Our target is ParE, a plasmid stabilization system protein from Sphingobacteriaceae. The site we are looking at is a set of strands rich in aromatic and aliphatic side chains, bordered by a helix and several largely polar loops.

Here is the target sequence: MSLSIFYTPTAKETLTAVYSFIEGKFGRHSADKFLLKAERTIAVVGKQPFLFRASAIDTQIRIALVTKQCSLFYLVRDSSVHLLFFWDNRQEPI

And here is our starting binder, a nanobody: QWQLVESGGGLVQAGGSLRLSCTASGFTIDRGVTGWYRQTAGNEREWVAFILMNGDTVYADSVKGRFTISRDNAKNTVYLQMNSLKPEDTAVYYCATYLNRHGEVTDYWGQGTPVTVSS

Modelled complex:
């Protein structure tokens, strides 16, 4: 049984930003592969919300690895999972 | 040695404001995702806010509209501006930075700074 998945506005924005970054740097093919892997990871998180690690201290925040470079931060609630943001470590700081 | 040091906590009346600071040493704060958590006795740490490498922010529903997270890269510092404080905001506030190094996310934490909001 899978928990309900909810996107925050920032999760939607950051997913789009990572997609656009990959598309611009590596092409549409690579961006589409990333999106597919993100969708598969979200499905896994909905089915096994505790599969991925929490931080070093007990917190409600968990971190899924979408790729070696891109992580998904998410919050686990009683009957739902809330996606907070995607983070690709190749994106330059502002 | 890599460290995060929080400051700015204290006692404030309901409706008041405080600004917390989190200063990094040994690494550059904008190389990761930095956030604030808070904890009351006997409970797990509650997430409050994150600021991403590109400056985007995300807030817990309980603080949205009242708290603002920001970063000053020149001072290697992340701030939490807390306005319209309520007694339920009373907690020890912790700063954490997450770094993604070679496919491994590692988190670093400060010692905490206590905040008390009196009615």
């Amino acid at each position: 049984m899978s928990l309900s998945i909810f996107y925050t506005p920032t999760a939607k924005e950051t997913l789009t930003a990572v997609y656009s970054f990959i598309e611009g740097k590596f092409g549409r093919h690579s961006a589409d592969k990333f999106l597919l892997k993100a969708e598969r990871t979200i499905a896994v998180v909905g089915k096994q919300p505790f599969l991925f690690r929490a931080s070093a201290i007990d917190t409600q925040i968990r971190i899924a690895l979408v790729t070696k470079q891109c992580s998904l931060f998410y919050l686990v609630r009683d009957s739902s999972v809330h996606l907070l943001f995607f983070w690709d470590n190749r994106q330059e700081p502002i | 040695q890599w460290q995060l040091v929080e400051s700015g906590g204290g006692l404030v009346q309901a409706g008041g404001s405080l600004r917390l600071s989190c200063t990094a040493s040994g690494f550059t704060i904008d190389r990761g995702v930095t956030g604030w958590y808070r904890q009351t006795a006997g409970n797990e740490r509650e997430w409050v806010a994150f600021i991403l490498m590109n400056g985007d922010t995300v807030y817990a529903d309980s603080v949205k509209g009242r708290f603002t997270i920001s970063r000053d890269n020149a001072k290697n510092t992340v701030y939490l501006q807390m306005n319209s404080l309520k007694p339920e905001d009373t907690a020890v506030y912790y700063c954490a930075t997450y770094l993604n190094r070679h496919g491994e996310v590692t988190d670093y934490w400060g010692q905490g700074t206590p905040v008390t909001v009196s009615s």

Numbering runs sequentially along each chain, not by an antibody scheme. All the structures and binding outcomes come from computation, and none has been measured. We rank each variant against the current lead, beginning with the starting design.

## Trial 1: position 98

We begin in CDR3 with p.Tyr98Ile, which scores far below the starting design. The tyrosine rests against target Ile63 and Phe73, whereas the variant cannot be placed reliably. Isoleucine is hydrophobic too, so the missing ingredient may be the ring's reach or its hydroxyl.

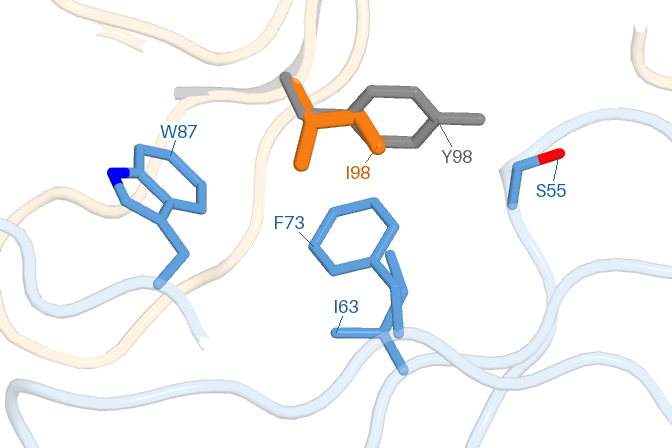
The p.Tyr98Ile mutation is overlaid on the earlier pose, with the old side chain gray, the new one orange, and target Ser55, Ile63, Phe73 and Trp87 blue. Here and below, any dashes link polar atoms that lie close in one sampled model; a bond that most other predictions lack is treated as absent in the text.

## Trial 2: position 57

In CDR2, p.Thr57Asn is predicted to be harmless, ranking about level, so the lead stays. Threonine hydrogen-bonds to target Thr10 through its backbone, while asparagine only grazes that residue. Apparently little depends on this contact.

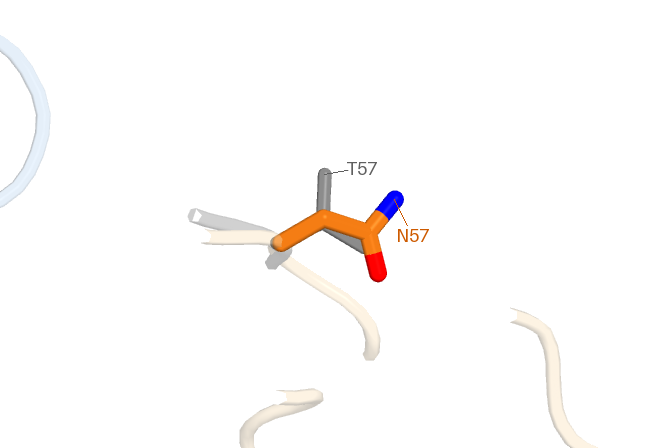
Here is p.Thr57Asn, with no target residue near enough to draw.

## Trial 3: positions 99, 100 and 103

The CDR3 combination p.Leu99Pro/p.Asn100Ser/p.Gly103Ser is expected to reduce affinity sharply. Binder Asn100 lies against target Trp87 and Asn89, with a backbone hydrogen bond to the latter; the other two positions hardly reach the target. No dependable pose emerges. Lost packing or a distorted loop could be responsible, but we cannot separate the mutations.

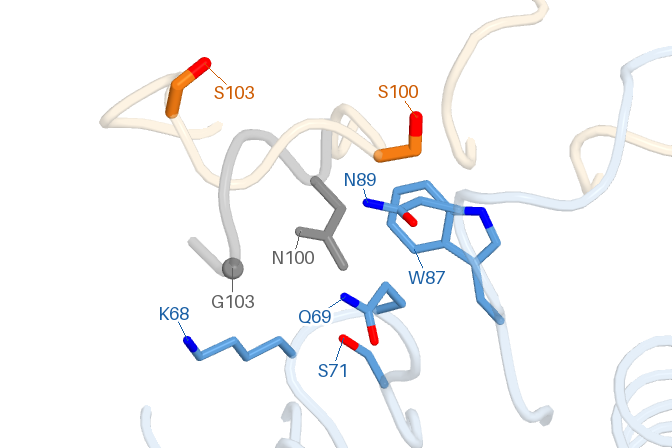
We see p.Asn100Ser/p.Gly103Ser on the earlier pose, near target Lys68, Trp87 and Asn89.

## Trial 4: positions 53, 100 and 107

Next, p.Met53Phe/p.Asn100Glu/p.Asp107Tyr is predicted to destabilize the complex greatly. In the lead, CDR2's Met53 and CDR3's Asn100 both meet target Trp87, while binder Asp107 hydrogen-bonds to the backbone of target Ala56. The variant's placement is uncertain, and any of these larger side chains might be at fault.

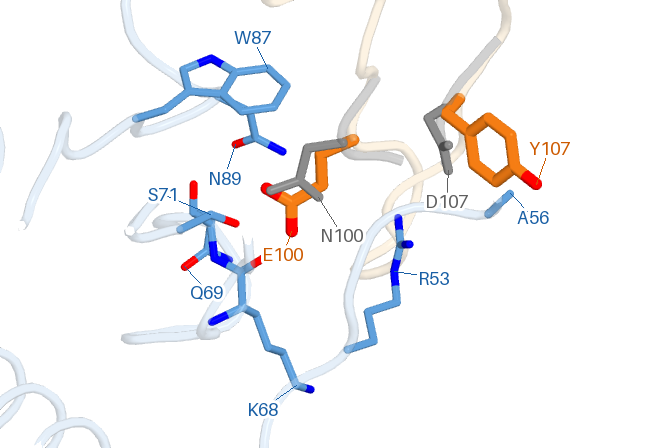
The overlay shows p.Asn100Glu/p.Asp107Tyr beside target Arg53, Ala56, Trp87 and Asn89.

## Trial 5: positions 52, 58 and 107

With p.Leu52Ser/p.Val58Ala/p.Asp107Arg, the design scores far below the current lead. CDR2's Leu52 and Val58 both cover target Phe85, and the mutations shrink that hydrophobic cover while reversing a charge in CDR3. Either change could be costly, and we have no trustworthy pose to consult.

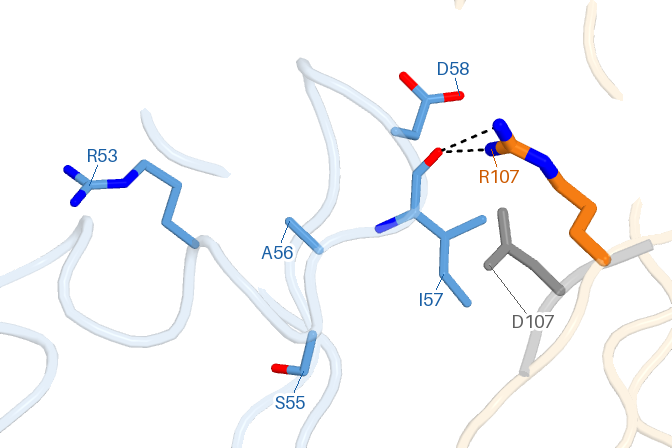
This view shows p.Asp107Arg with target Arg53, Ser55, Ala56 and Asp58.

## Trial 6: position 53

In CDR2, p.Met53Asn is predicted to improve binding, and becomes the current lead. Methionine leans on target Trp87; asparagine hydrogen-bonds to it, suggesting that a small polar group suits this edge of the aromatic patch.

Elsewhere, binder Asn100 gains a hydrogen bond to the backbone of target Lys68, and binder Asp56 no longer sits near the like charge of target Glu13. These shifts may help too, although framework Tyr37 and Trp109 lose contact with target Ile61 and Thr59, respectively.

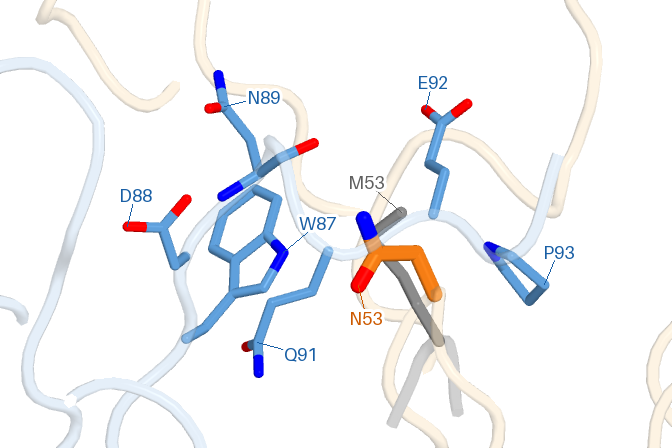
Here p.Met53Asn appears among target Trp87, Asp88, Gln91 and Pro93.

## Trial 7: positions 30, 102 and 105

Now p.Asp30Ser/p.His102Asn/p.Val105Leu is expected to enhance affinity, and we carry all three forward. In CDR3, Leu105 keeps valine's contacts with target Ile63 and Trp87, and packs against target Arg53 where valine made a backbone hydrogen bond. Binder Gly103 gains a backbone-to-backbone hydrogen bond with target Lys68, while the new Ser30 and Asn102 only brush the target. Fuller packing and a better-seated loop are plausible reasons, but the credit belongs to the set.

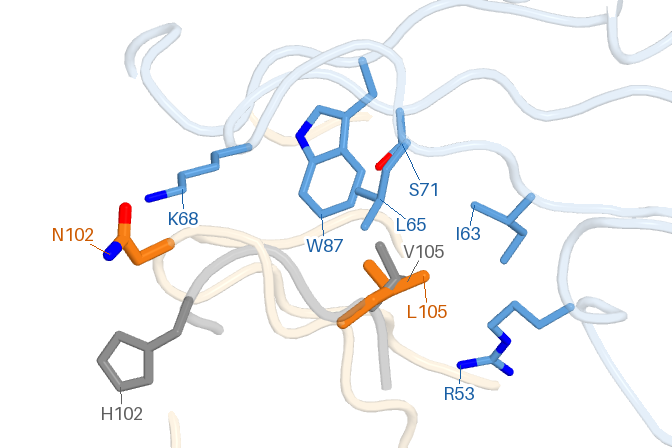
We see p.His102Asn/p.Val105Leu with target Arg53, Ile63, Lys68 and Trp87.

## Trial 8: position 50

The CDR2 mutation p.Phe50Leu is predicted to be very harmful. Phenylalanine sits against two target rings, Phe73 and Phe85, and with leucine no convincing arrangement appears. A smaller aliphatic side chain probably cannot span that aromatic surface.

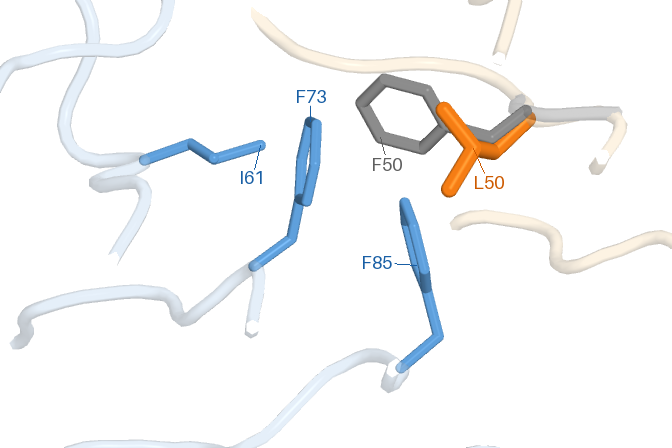
On the earlier pose, p.Phe50Leu faces target Ile61, Phe73 and Phe85.

## Trial 9: positions 33, 53 and 100

Spanning all three CDRs, p.Val33Ile/p.Asn53Asp/p.Asn100Ile scores below the current lead. Both isoleucines keep their predecessors' packing partners, and binder Asp53 still hydrogen-bonds to target Trp87. However, position 53 loses hydrogen bonds to the target backbone at Gln91 and Ile94, and CDR3 loses those to target Lys68 and Asn89. Binder Asp56 also approaches target Glu13 again. The thinner polar network may explain the decline.

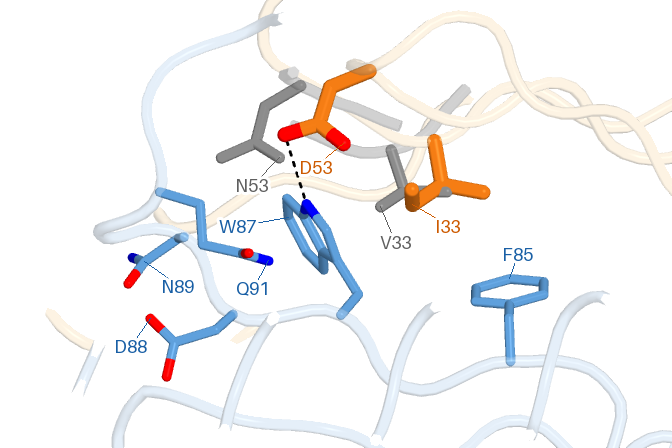
This view shows p.Val33Ile/p.Asn53Asp beside target Phe85, Trp87 and Gln91.

## Trial 10: position 98

Back in CDR3, p.Tyr98Asp is predicted to impair binding severely. In the current lead, tyrosine contacts target Ile63 and Phe73 and hydrogen-bonds to the backbone of target Ser55. The variant has no reliable pose; aspartate would presumably leave a gap and put a charge against hydrophobic surface.

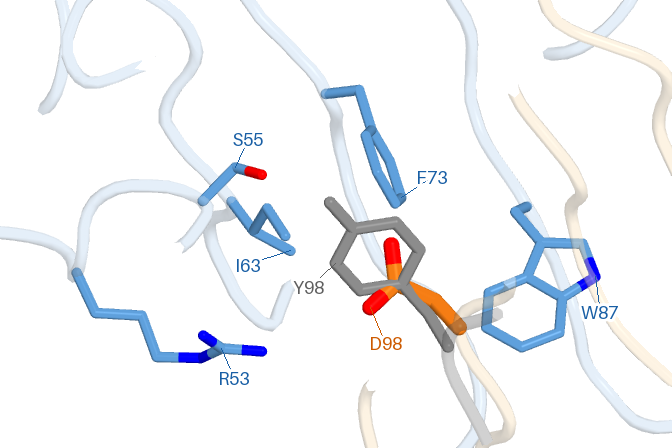
Here is p.Tyr98Asp with target Ser55, Ile63 and Phe73.

## Trial 11: position 52

In CDR2, p.Leu52Tyr is expected to reduce affinity greatly. Leucine nestles against target Phe85, and the tyrosine variant cannot be positioned with confidence. An aromatic partner does not always call for another ring: this one may simply be too bulky.

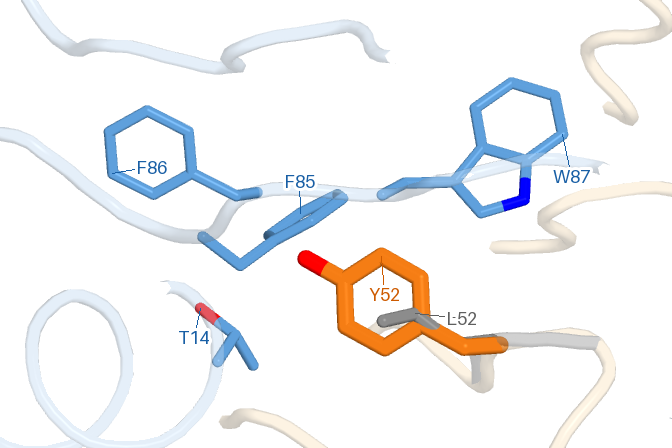
The overlay places p.Leu52Tyr near target Thr14, Phe85 and Trp87.

## Trial 12: positions 32, 33 and 99

Together, p.Gly32Ser/p.Val33Trp/p.Leu99Val are predicted to destabilize the complex severely. CDR1's Val33 fits against target Phe85 and Trp87, while the other two positions only skim Trp87. Crowding by the new tryptophan is a reasonable suspicion, though with three mutations and no settled pose it remains a guess.

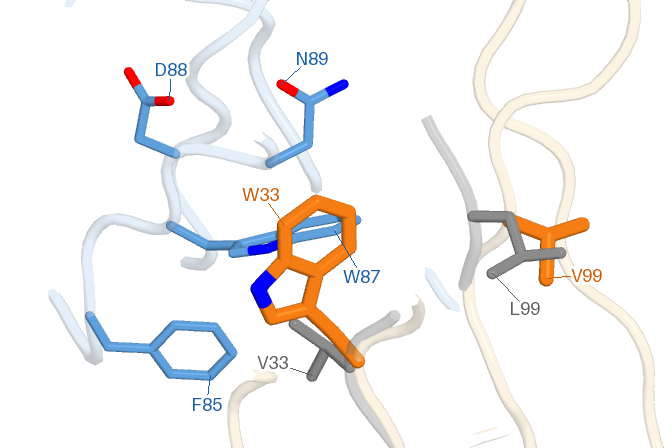
We see p.Val33Trp/p.Leu99Val on the earlier pose, beside target Phe85 and Trp87.

## Trial 13: position 54

The CDR2 mutation p.Asn54Met is predicted to be helpful, and joins the current lead. Asparagine only brushes the target's tail, from Gln91 to Ile94, whereas methionine settles against Gln91, perhaps thanks to its longer, flexible side chain.

Next door, binder Asn53 trades its hydrogen bond with target Trp87 for one to the backbone of target Asp88. Binder Asp56 now meets target Thr14, though it is again close to the negative charge of target Glu13.

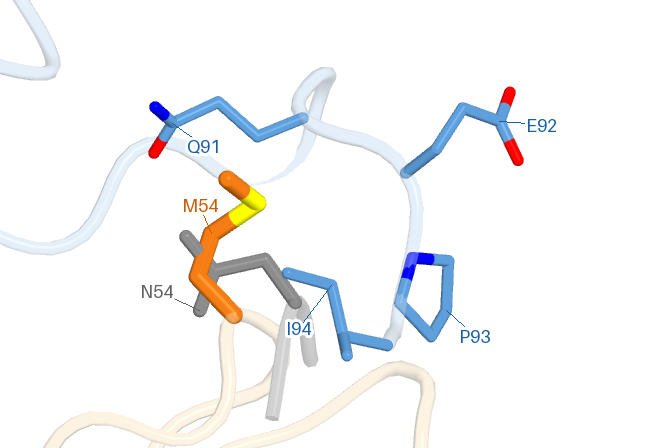
Here p.Asn54Met lies beside target Gln91, Glu92, Pro93 and Ile94.

## Trial 14: position 32

In CDR1, p.Gly32Ala scores far below the current lead. Glycine makes only glancing contact with target Trp87, and the variant yields no dependable pose, so contacts do not explain this. Perhaps the loop needs glycine's backbone freedom or lacks room for a methyl group.

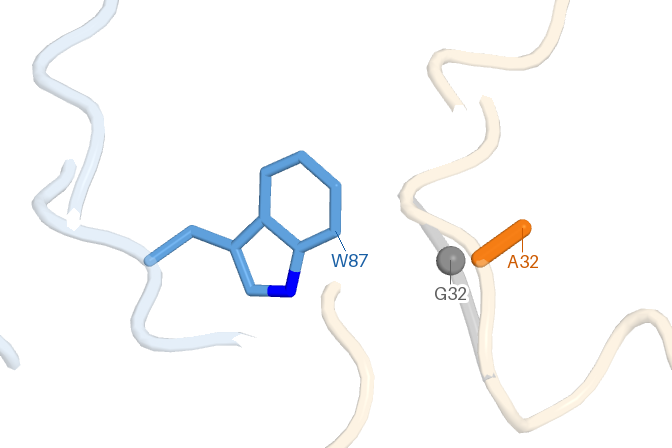
The overlay shows p.Gly32Ala next to target Trp87.

## Trial 15: position 107

The CDR3 mutation p.Asp107Thr is predicted to impair binding heavily. In the current lead, aspartate forms a salt bridge with target Arg53. Neutral threonine cannot supply that charge pairing, a likely explanation even though the variant's own contacts are uncertain.

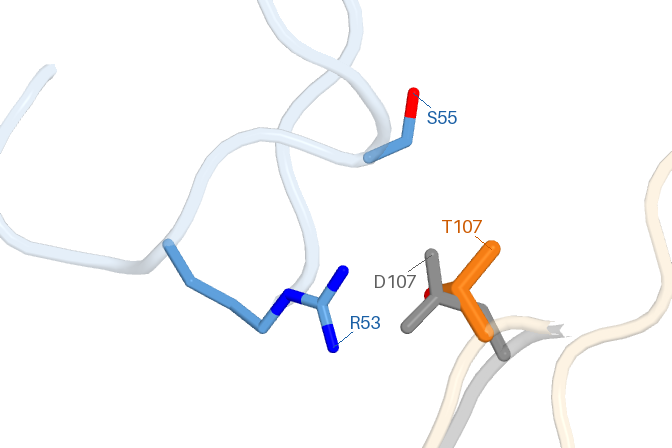
On the earlier pose, p.Asp107Thr sits by target Arg53 and Ser55.

## Trial 16: positions 98, 99 and 105

Also in CDR3, p.Tyr98Phe/p.Leu99Val/p.Leu105Ile is expected to reduce affinity steeply. Binder Tyr98 hydrogen-bonds to the backbone of target Ser55, and binder Leu105 lies against target Arg53, Ile63 and Trp87. Removing the hydroxyl or adding two beta-branched residues could upset this fit. We get no reliable pose and cannot single out one cause.

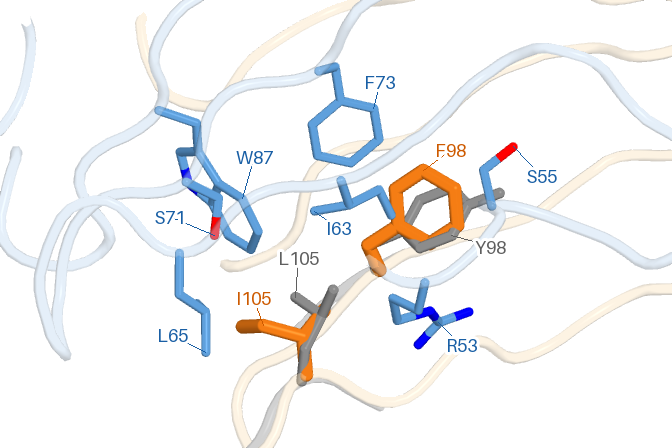
The overlay shows p.Tyr98Phe/p.Leu105Ile with target Arg53, Ser55, Ile63 and Trp87.

## What the predictions favor

The best design overall carries p.Asp30Ser/p.Met53Asn/p.Asn54Met/p.His102Asn/p.Val105Leu and scores far above the start, with a confidently predicted interface.

Here is its sequence: QWQLVESGGGLVQAGGSLRLSCTASGFTISRGVTGWYRQTAGNEREWVAFILNMGDTVYADSVKGRFTISRDNAKNTVYLQMNSLKPEDTAVYYCATYLNRNGELTDYWGQGTPVTVSS

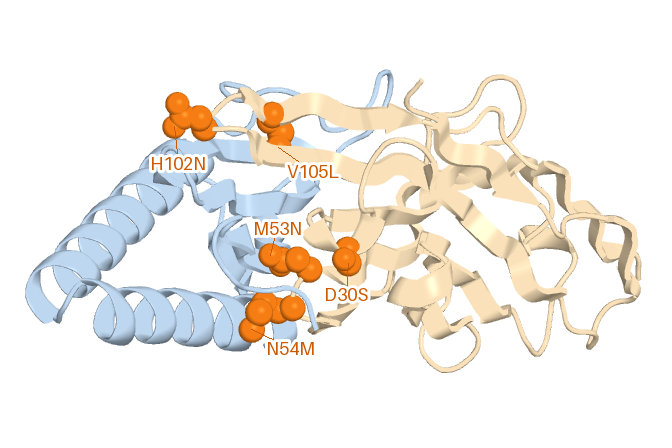
The whole complex shows the target in pale blue and the binder in pale orange, with side chains that differ from the start as orange spheres.

So what does this target want? At the centre, the predictions favor closely fitted hydrophobic cover for target Ile63, Phe73, Phe85 and Trp87. The binder supplies it with aromatic Phe50 and Tyr98, and with aliphatic Val33, Leu52, Val58 and Leu105, although positions 33, 58 and 105 are only varied in combinations.

Around that centre, they favor binder asparagines at 53 and 100 that hydrogen-bond to the target's backbone, methionine at 54 against target Gln91, and aspartate at 107 opposite target Arg53. Binder position 57 accepts threonine or asparagine, while position 32 is best left as glycine.

They argue against swapping the central rings for smaller or charged side chains, adding bulk at 52, or removing the negative charge at 107. On this surface, being hydrophobic appears not to be enough: size, shape and the surrounding polar contacts all count toward predicted binding.